Mutating a minibinder against a Mycobacteriales EthD domain-containing protein

The starting design is a helical minibinder of 93 residues that lays its third helix against an EthD domain-containing protein from Mycobacteriales. All structures and binding effects described here are computed, and none is measured in a laboratory.

Target sequence, possibly one domain of the protein: MARGMLIVESRPSSEDRRDEFDEWYVEVHMPEVLALDGFVSARRFRPLDGDGPYVSVYDMEGDDIGAIAKSMFAHARNGGFQMSDAMQFDPPPAMRVMELTTDLARAV

Starting design: SKRSFLISLLFSVVRALAAAAQGPSPEASEELKREMKRFDEEYEKQPFDPDNELDIVSYYILILANQFLKYGSKSFFEDFSSLEEKVEELAAQ

The predicted pose of the binder on its target:
Amino acid sequence: MARGMLIVESRPSSEDRRDEFDEWYVEVHMPEVLALDGFVSARRFRPLDGDGPYVSVYDMEGDDIGAIAKSMFAHARNGGFQMSDAMQFDPPPAMRVMELTTDLARAV
Amino acid sequence: SKRSFLISLLFSVVRALAAAAQGPSPEASEELKREMKRFDEEYEKQPFDPDNELDIVSYYILILANQFLKYGSKSFFEDFSSLEEKVEELAAQ
């Protein structure tokens, strides 16, 4: 069983819509992604400096991390997600799919 | 080859979307749905490639096409002309 992540960097469409963007992301979008097979948990980060993108990290588990990611892309393409124009689409969110190779904990 | 074929299918989706937006009709919507299905079926046969920008570009184009089918037009992307440019950039790689 492999483990991996989908990391997504996204921005609000404008500064005055930042709270709308974040609320939709947390209350609508992340739960919809987590409902898909192979997605097991998620974490979300705001930029400390206020100028960078938000980051969402979705943890994945399954036999084929790439297949889990492709299934999510297909779900989106088929209109499966409730999208919001409070998220900037030009440029689009940056996405990366990665496999876990090392899982170390702080000793002691 | 496989990438070129997928890109040609993606061009077909963009052209069908542009045609449906210019002259809306049930026939235009059904053609758009057909082209989207052709792309999706062929795309799902391919192994995942993390360096393949096709995943990103197709993701956003198909989201826009679905929003058009559900809501009529333009709620997220106000300029359809940029879609062909994005596909052309992908083809040039």

Residues belong to the binder unless marked as the target's. On helix 3, Tyr59 rests against target Phe73, Ala76 and Met95, and Tyr60 against target Phe89, Pro92 and Pro93, while Asn66 and the binder's Lys70 form hydrogen bonds to the target backbone. Helix 2 gathers around target Arg77, and Phe76 on helix 4 meets a target loop. Each round mutates the incumbent, the best design so far.

1. What does p.Asn66Leu/p.Phe76Tyr do? Asn66 hydrogen-bonds to the backbone of target Arg77 and touches target Gly79, while Phe76 lies against target Met83, Ser84, Asp85 and Phe89. Prediction: The design is far less likely to bind, by the model. No reliable bound arrangement emerges. Leucine cannot make the side-chain hydrogen bond and tyrosine adds a hydroxyl that needs room, so either could be responsible.

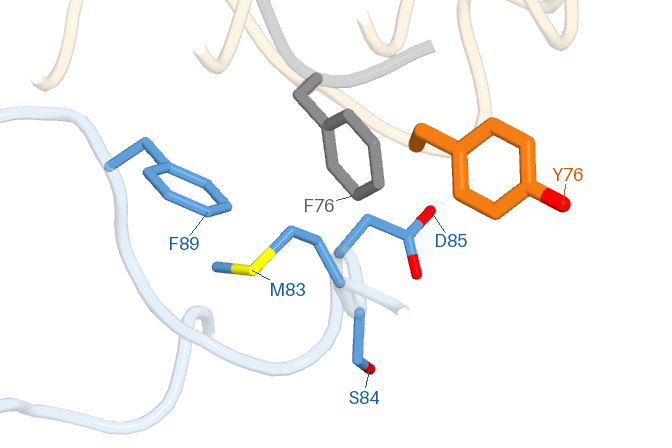
The p.Phe76Tyr mutation, with the old side chain in gray, the new one in orange, and target Met83, Ser84, Asp85 and Phe89 in blue. These views use one predicted model apiece and draw its polar contacts as dashes; the text counts only contacts that most of the models share.

2. How does p.Asn66Lys fare, replacing only the amide that bonds to the backbone of target Arg77? Prediction: It is expected to reduce affinity. Again the binder cannot be placed with confidence. A long, positive side chain may be a poor substitute for a short, neutral one beside an arginine.

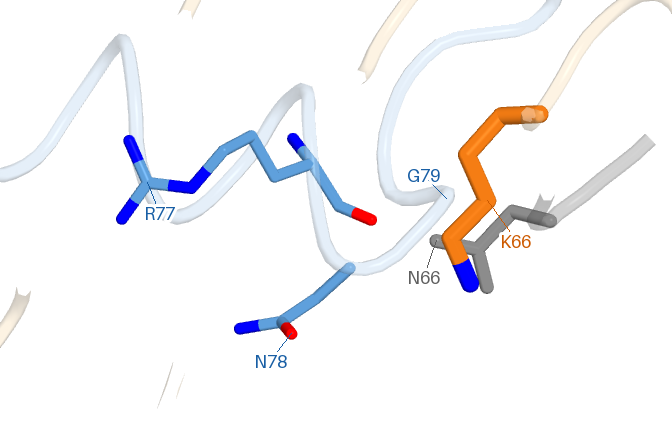
The p.Asn66Lys site with target Arg77, Asn78 and Gly79.

3. What follows from p.Asp40Asn, where the helix 2 aspartate forms a salt bridge with target Arg77? Prediction: The modelled interaction gets stronger, and this design becomes the incumbent. Asn40 only grazes target Arg77 and Asn78, but Glu44 gains a backbone hydrogen bond with target Lys70, Tyr59 reaches target Arg77, and Tyr60 reaches target Met95. Releasing the salt bridge may let neighbouring residues settle more favorably.

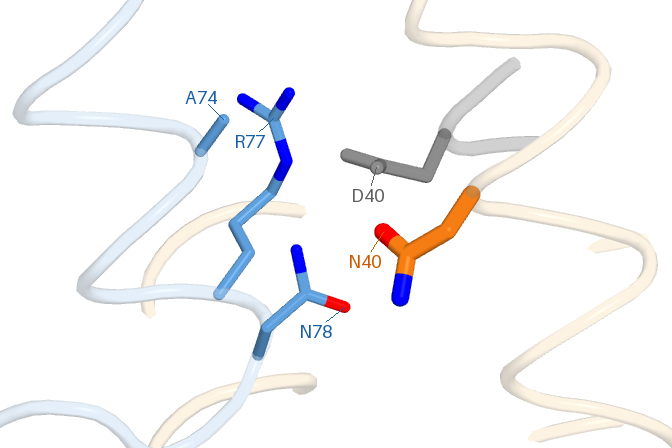
Target Ala74, Arg77 and Asn78 around p.Asp40Asn.

4. Leu64 on helix 3 leans on target Phe89, so what happens with p.Leu64Ile? Prediction: The variant is predicted to bind worse than the incumbent. Ile64 has no lasting contact with the target. Isoleucine branches closer to the backbone, which in this setting may keep it from reaching the ring.

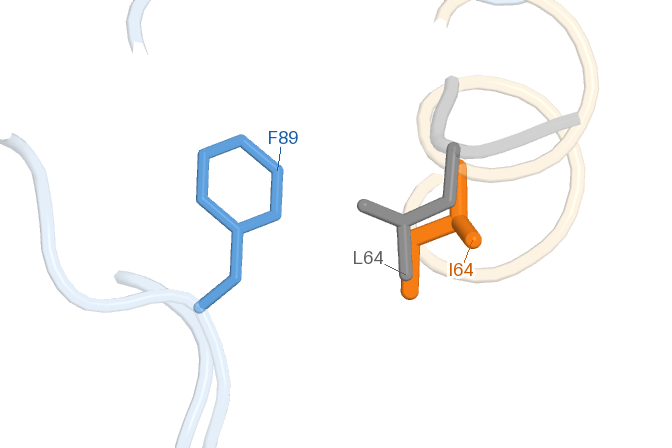
The p.Leu64Ile site beside target Phe89.

5. What is the effect of p.Gln67Leu, at a helix 3 glutamine that rests on target Met83? Prediction: It is predicted to be severely damaging. Leu67 touches target Met83 and Phe89, but the binder shifts. Although some contacts form elsewhere, Glu44, Pro50 and Ile56 lose theirs with target Lys70, Met95 and Pro92, respectively. A polar amide may suit this target loop better than a purely hydrophobic group.

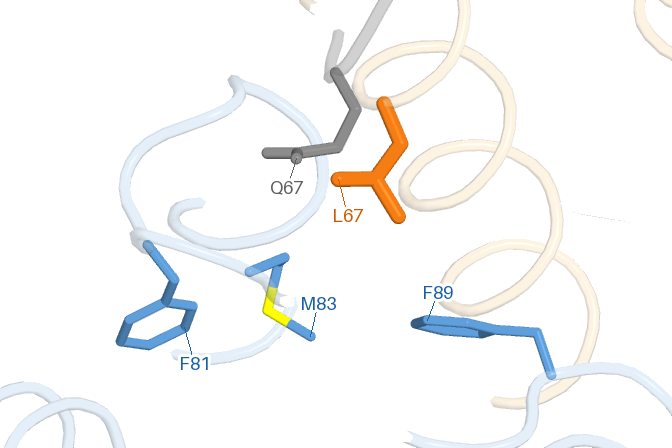
The p.Gln67Leu mutation with target Phe81, Met83 and Phe89.

6. What about p.Asp51Tyr, in the loop before helix 3, where the aspartate just brushes target Met95 and Arg96? Prediction: The modelled interaction gets weaker. Tyr51 finds no stable partner. Phe48 gains packing, but the Glu44, Pro50 and Ile56 contacts lost in round 5 disappear again. A small acid probably fits near target Arg96 better than a bulky, neutral ring.

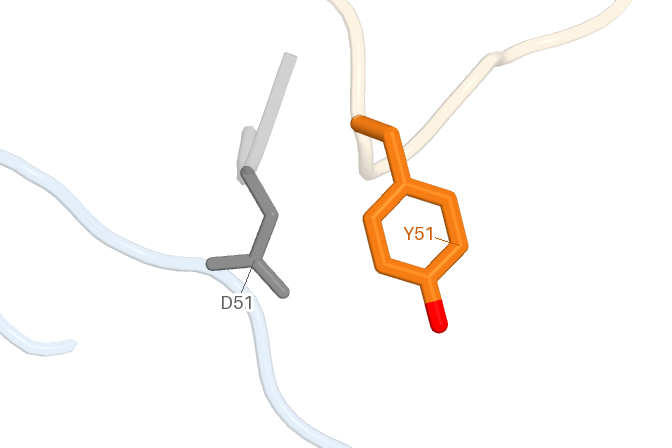
The p.Asp51Tyr site, with the old binder laid onto the new pose and no target residue near enough to draw.

7. How does p.Ile56Gln/p.Leu64Phe compare, given that Ile56 contacts target Pro92 and Leu64 contacts target Phe89? Prediction: The pair is expected to reduce affinity. Gln56 only skims target Met95, while Phe64 stays on target Phe89. Glu44 and Tyr60 gain polar contacts, but Tyr59 leaves target Arg77. Lost hydrophobic packing at position 56 is a plausible cause, though the two mutations cannot be separated.

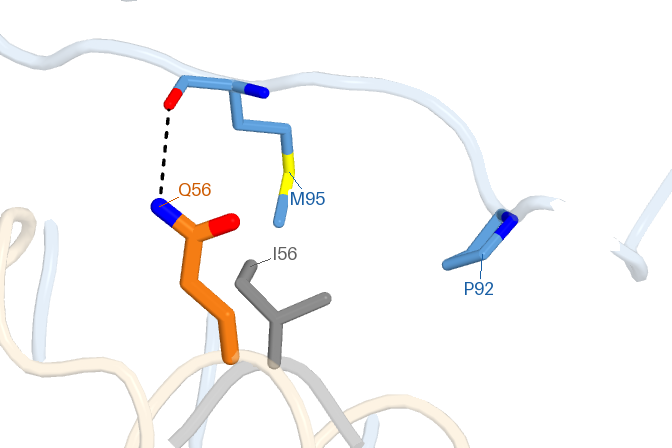
Target Pro92 and Met95 near p.Ile56Gln.

8. What comes of p.Val57Tyr/p.Leu62Val on helix 3? Val57 has no regular target contact, and Leu62 lies against target Arg77. Prediction: The pair is predicted to be advantageous, and both mutations join Asn40 in the incumbent. Tyr57 hydrogen-bonds to target Asp90 and rests on target Pro92, while Val62 still touches target Arg77. A few contacts go, including a salt bridge from Lys86 to target Asp90. Tyrosine's longer reach could explain the gain, but neither mutation is tested alone.

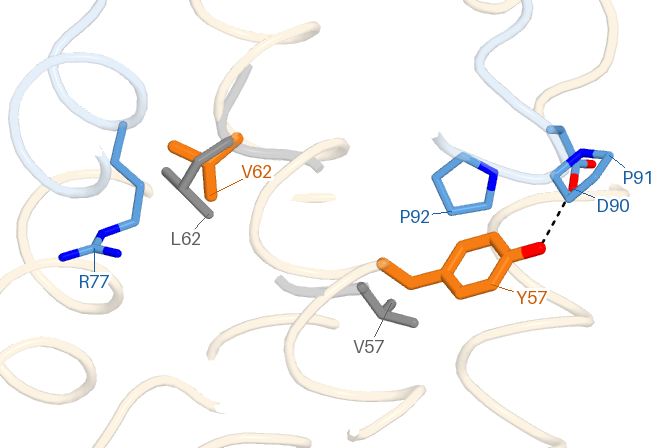
The p.Val57Tyr/p.Leu62Val pair with target Arg77, Asp90, Pro91 and Pro92.

9. What does p.Tyr59Leu/p.Gln67Leu change? Tyr59 spans target Phe73, Ala76, Arg77 and Met95. Gln67, besides touching target Met83, now hydrogen-bonds to the backbone of target Phe81 and Met83. Prediction: By the model, this design is less likely to bind. Leu59 retains only target Arg77, and Leu67 meets target Met83 and Phe89 without hydrogen bonds. Losing the broad ring, the amide or both probably outweighs the added packing.

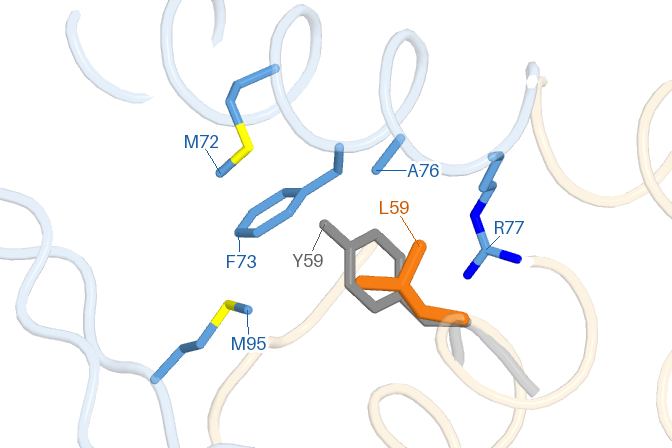
The p.Tyr59Leu site among target Met72, Phe73, Ala76, Arg77 and Met95.

10. Where does p.Phe48Val/p.Tyr57Met lead? The loop residue Phe48 sits on target Phe73 and Met95, and Tyr57 engages target Asp90 and Pro92. Prediction: The variant is predicted to bind worse. Val48 falls out of steady contact, and Pro50 loses target Met95. Met57 keeps target Pro92 but lacks the hydrogen bond. Each mutation removes an aromatic ring from the interface, and either may contribute.

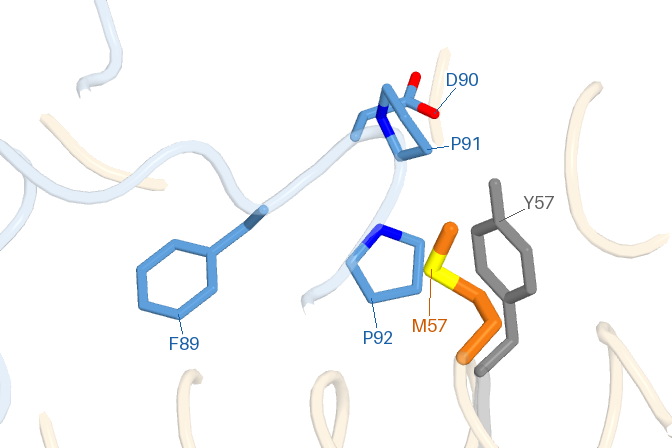
The p.Tyr57Met mutation beside target Phe89, Asp90, Pro91 and Pro92.

11. What happens with p.Asp51Lys/p.Leu64Phe? In this incumbent Asp51 forms a salt bridge with target Arg96, and Leu64 touches target Phe89. Prediction: The modelled interaction gets much weaker. Lys51 brings a positive charge up against target Arg96, while Phe64 keeps the contact with target Phe89. Charge repulsion is the readiest explanation, although the larger ring may also cost something.

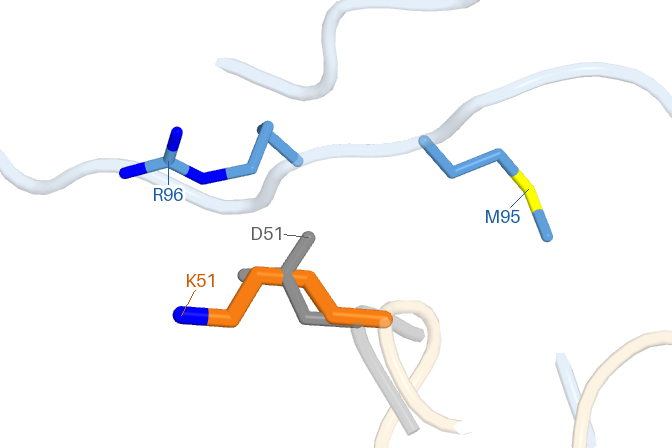
Target Met95 and Arg96 beside p.Asp51Lys.

12. What is the result of p.Tyr43Phe, at a helix 2 ring that lies against target Arg77? Prediction: It is expected to enhance affinity and is carried into the incumbent. Phe43 keeps that contact, Asn40 gains a hydrogen bond to target Arg77, and Glu44 comes to rest on target Lys70. The ring appears to be the useful part, and removing its hydroxyl may let helix 2 sit more snugly.

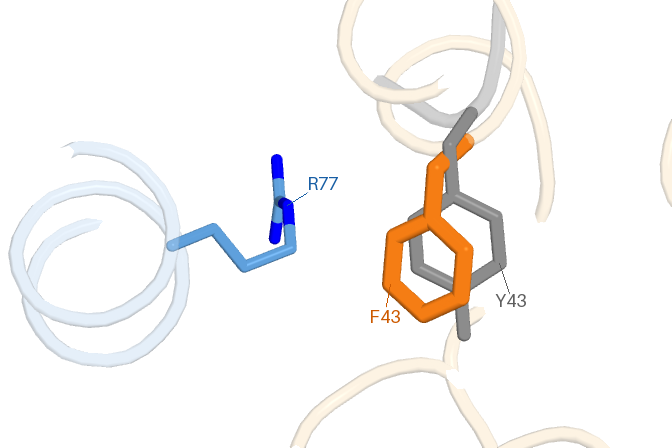
The p.Tyr43Phe site with target Arg77.

13. How does p.Phe11Asp fare, at a helix 1 position with no persistent target contact? Prediction: It is predicted to be damaging. Asp11 makes no steady contact either, yet both contacts gained in round 12 vanish. Direct contacts do not explain this. A charge in place of a hydrophobic ring may disturb the binder's own fold.

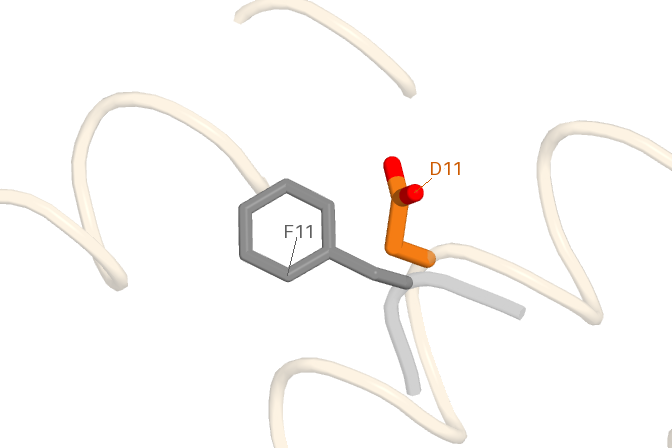
The p.Phe11Asp site, with no target residue close enough to show.

14. Asn40 now hydrogen-bonds to target Arg77, so what does p.Asn40Met do? Prediction: The design is predicted to bind worse. Met40 lies against target Arg77 without the bond, and Glu44 loses both its salt bridge to that arginine and its contact with target Lys70. Together with round 3, this suggests that position 40 suits a polar but uncharged side chain.

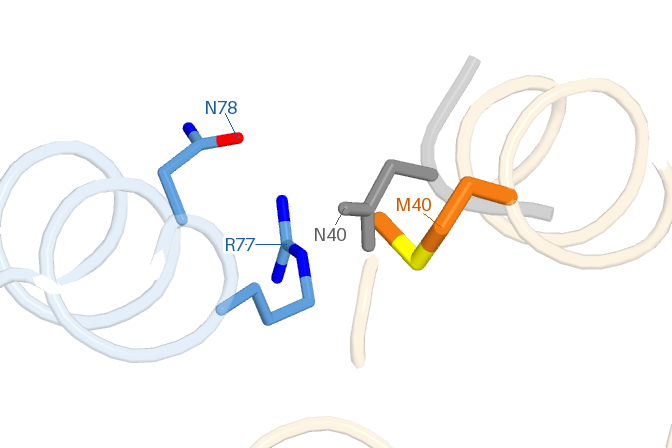
Target Arg77 and Asn78 next to p.Asn40Met.

15. What about p.Lys37Glu/p.Gln67Met? Lys37 on helix 2 has no steady target partner, while Gln67 bonds to the backbone of target Phe81 and Met83. Prediction: The pair is expected to reduce affinity sharply. Glu37 also lacks a partner. Met67 spreads over target Met83, Ser84, Asp85 and Phe89 but makes neither hydrogen bond, and Asn40, Glu44 and Ser75 lose contacts. As with leucine here, extra packing seems not to replace the amide, though the charge reversal at position 37 may share the blame.

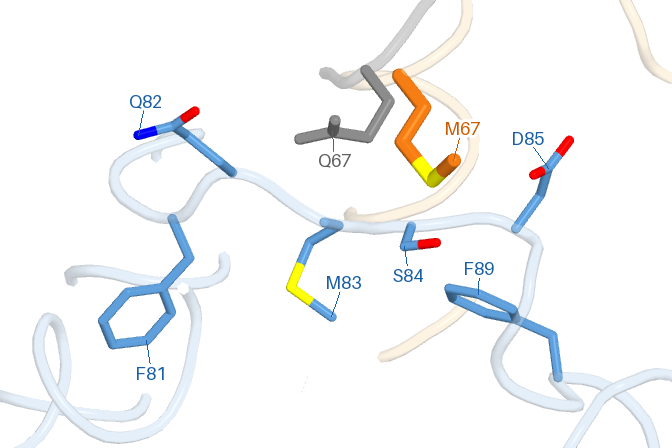
The p.Gln67Met mutation with target Phe81, Gln82, Met83, Ser84, Asp85 and Phe89.

16. What follows from p.Asp51Leu, at the aspartate paired with target Arg96? Prediction: The model makes this design far less likely to bind. Leu51 holds no steady contact, the binder shifts, and Phe48 and Pro50 both leave target Met95. This single mutation suggests that the salt bridge anchors the whole binder loop, in keeping with the tyrosine and lysine results.

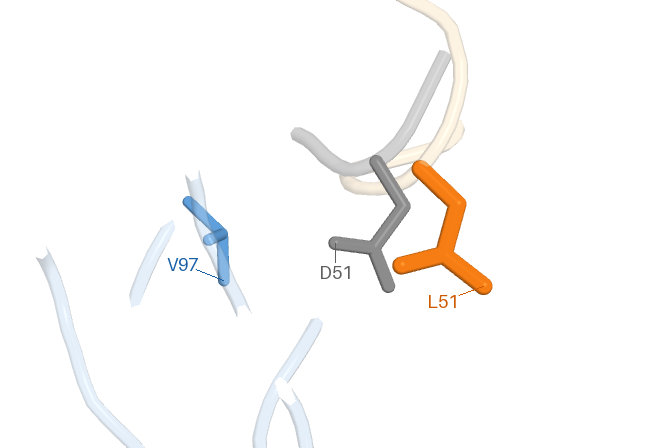
The p.Asp51Leu site near target Val97, with the old binder laid onto the new pose.

17. How does p.Tyr59Leu/p.Phe76Leu compare? Tyr59 covers target Phe73, Ala76, Arg77 and Met95, and Phe76 covers target Met83, Ser84, Asp85 and Phe89. Prediction: The pair is predicted to be highly damaging. Leu59 touches only target Arg77, and Leu76 only target Asp85. Leucine seems too small to cover either patch, although each mutation's share is unknown.

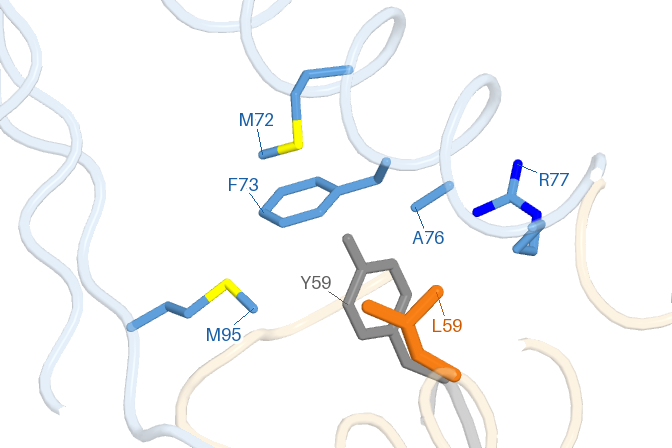
Target Met72, Phe73, Ala76, Arg77 and Met95 around p.Tyr59Leu.

18. What does p.Leu64Ile do in the present incumbent, where Leu64 still touches target Phe89? Prediction: It is predicted to be tolerated, with binding about unchanged, and the incumbent keeps leucine. Unlike in round 4, Ile64 holds on to target Phe89. The mutations adopted since then may position the helix so that either shape can reach.

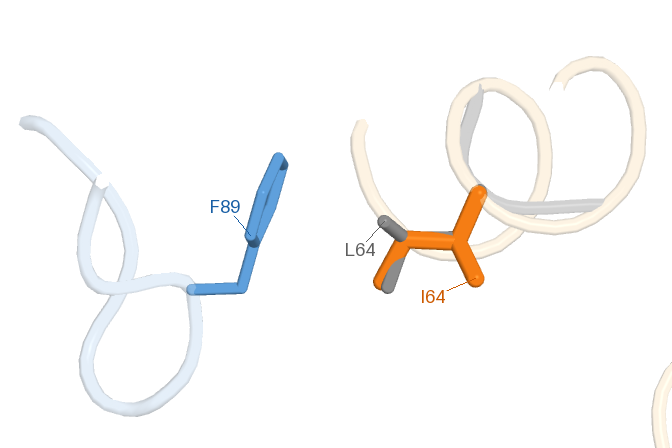
Target Phe89 next to p.Leu64Ile.

19. What comes of p.Asn40Glu/p.Tyr60Val? Asn40 hydrogen-bonds to target Arg77, and Tyr60 lies across target Phe89, Pro92 and Pro93. Prediction: The modelled interaction gets far weaker. Glu40 forms a salt bridge with target Arg77, but Val60 keeps only target Phe89, and Asp51 loses its bridge to target Arg96. Uncovering the prolines probably hurts, and round 3 suggests that an acid at position 40 may too.

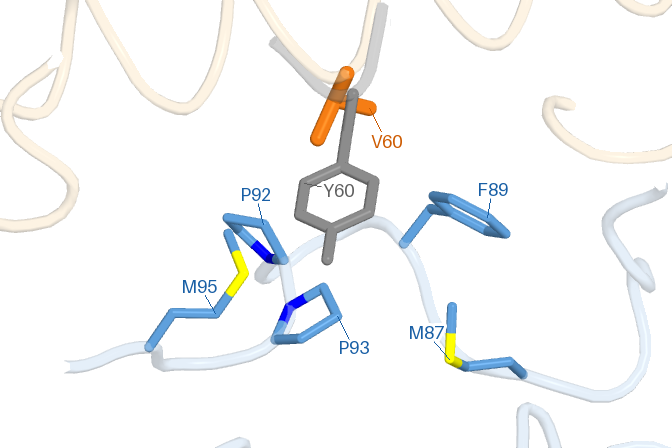
The p.Tyr60Val site with target Met87, Phe89, Pro92, Pro93 and Met95.

The best design overall is the incumbent from round 12, carrying p.Asp40Asn/p.Tyr43Phe/p.Val57Tyr/p.Leu62Val. It is predicted to bind far better than the starting design, and its interface is modelled with confidence.

Final design: SKRSFLISLLFSVVRALAAAAQGPSPEASEELKREMKRFNEEFEKQPFDPDNELDIYSYYIVILANQFLKYGSKSFFEDFSSLEEKVEELAAQ

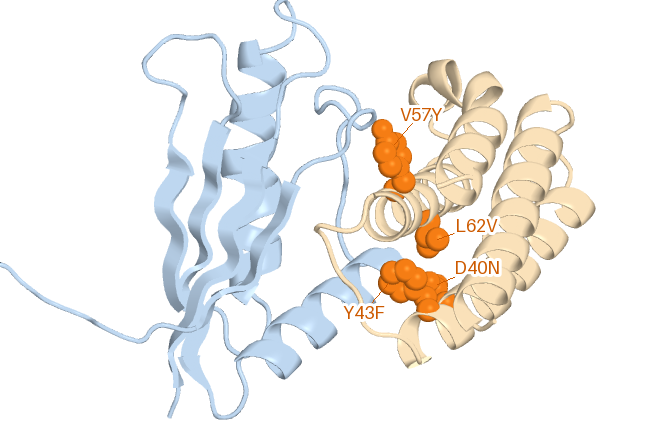
The whole final complex, with the target in pale blue, the binder in pale orange, and side chains that differ from the start as orange spheres.

For this target, the predictions favor broad aromatic side chains over its hydrophobic patches. Phe48 and Tyr59 cover target Phe73 and Met95, Tyr57 and Tyr60 meet the target loop around Pro92, and Phe76 covers target Met83 and Phe89. Every design that trades one of these rings for a nonaromatic residue fares worse, though always with a second mutation present. Around target Arg77, the favored set is a neutral amide at position 40 and phenylalanine at 43, with Glu44 supplying the salt bridge and Val62 alongside.

The predictions also favor keeping the polar anchors: Asp51 opposite target Arg96, and the amides of Asn66 and Gln67 against the target backbone. They argue against removing or reversing the charge at position 51, placing lysine at 66, exchanging the amides at 40 or 67 for hydrophobic packing, and putting an acid in place of Phe11, even though it lies outside the interface.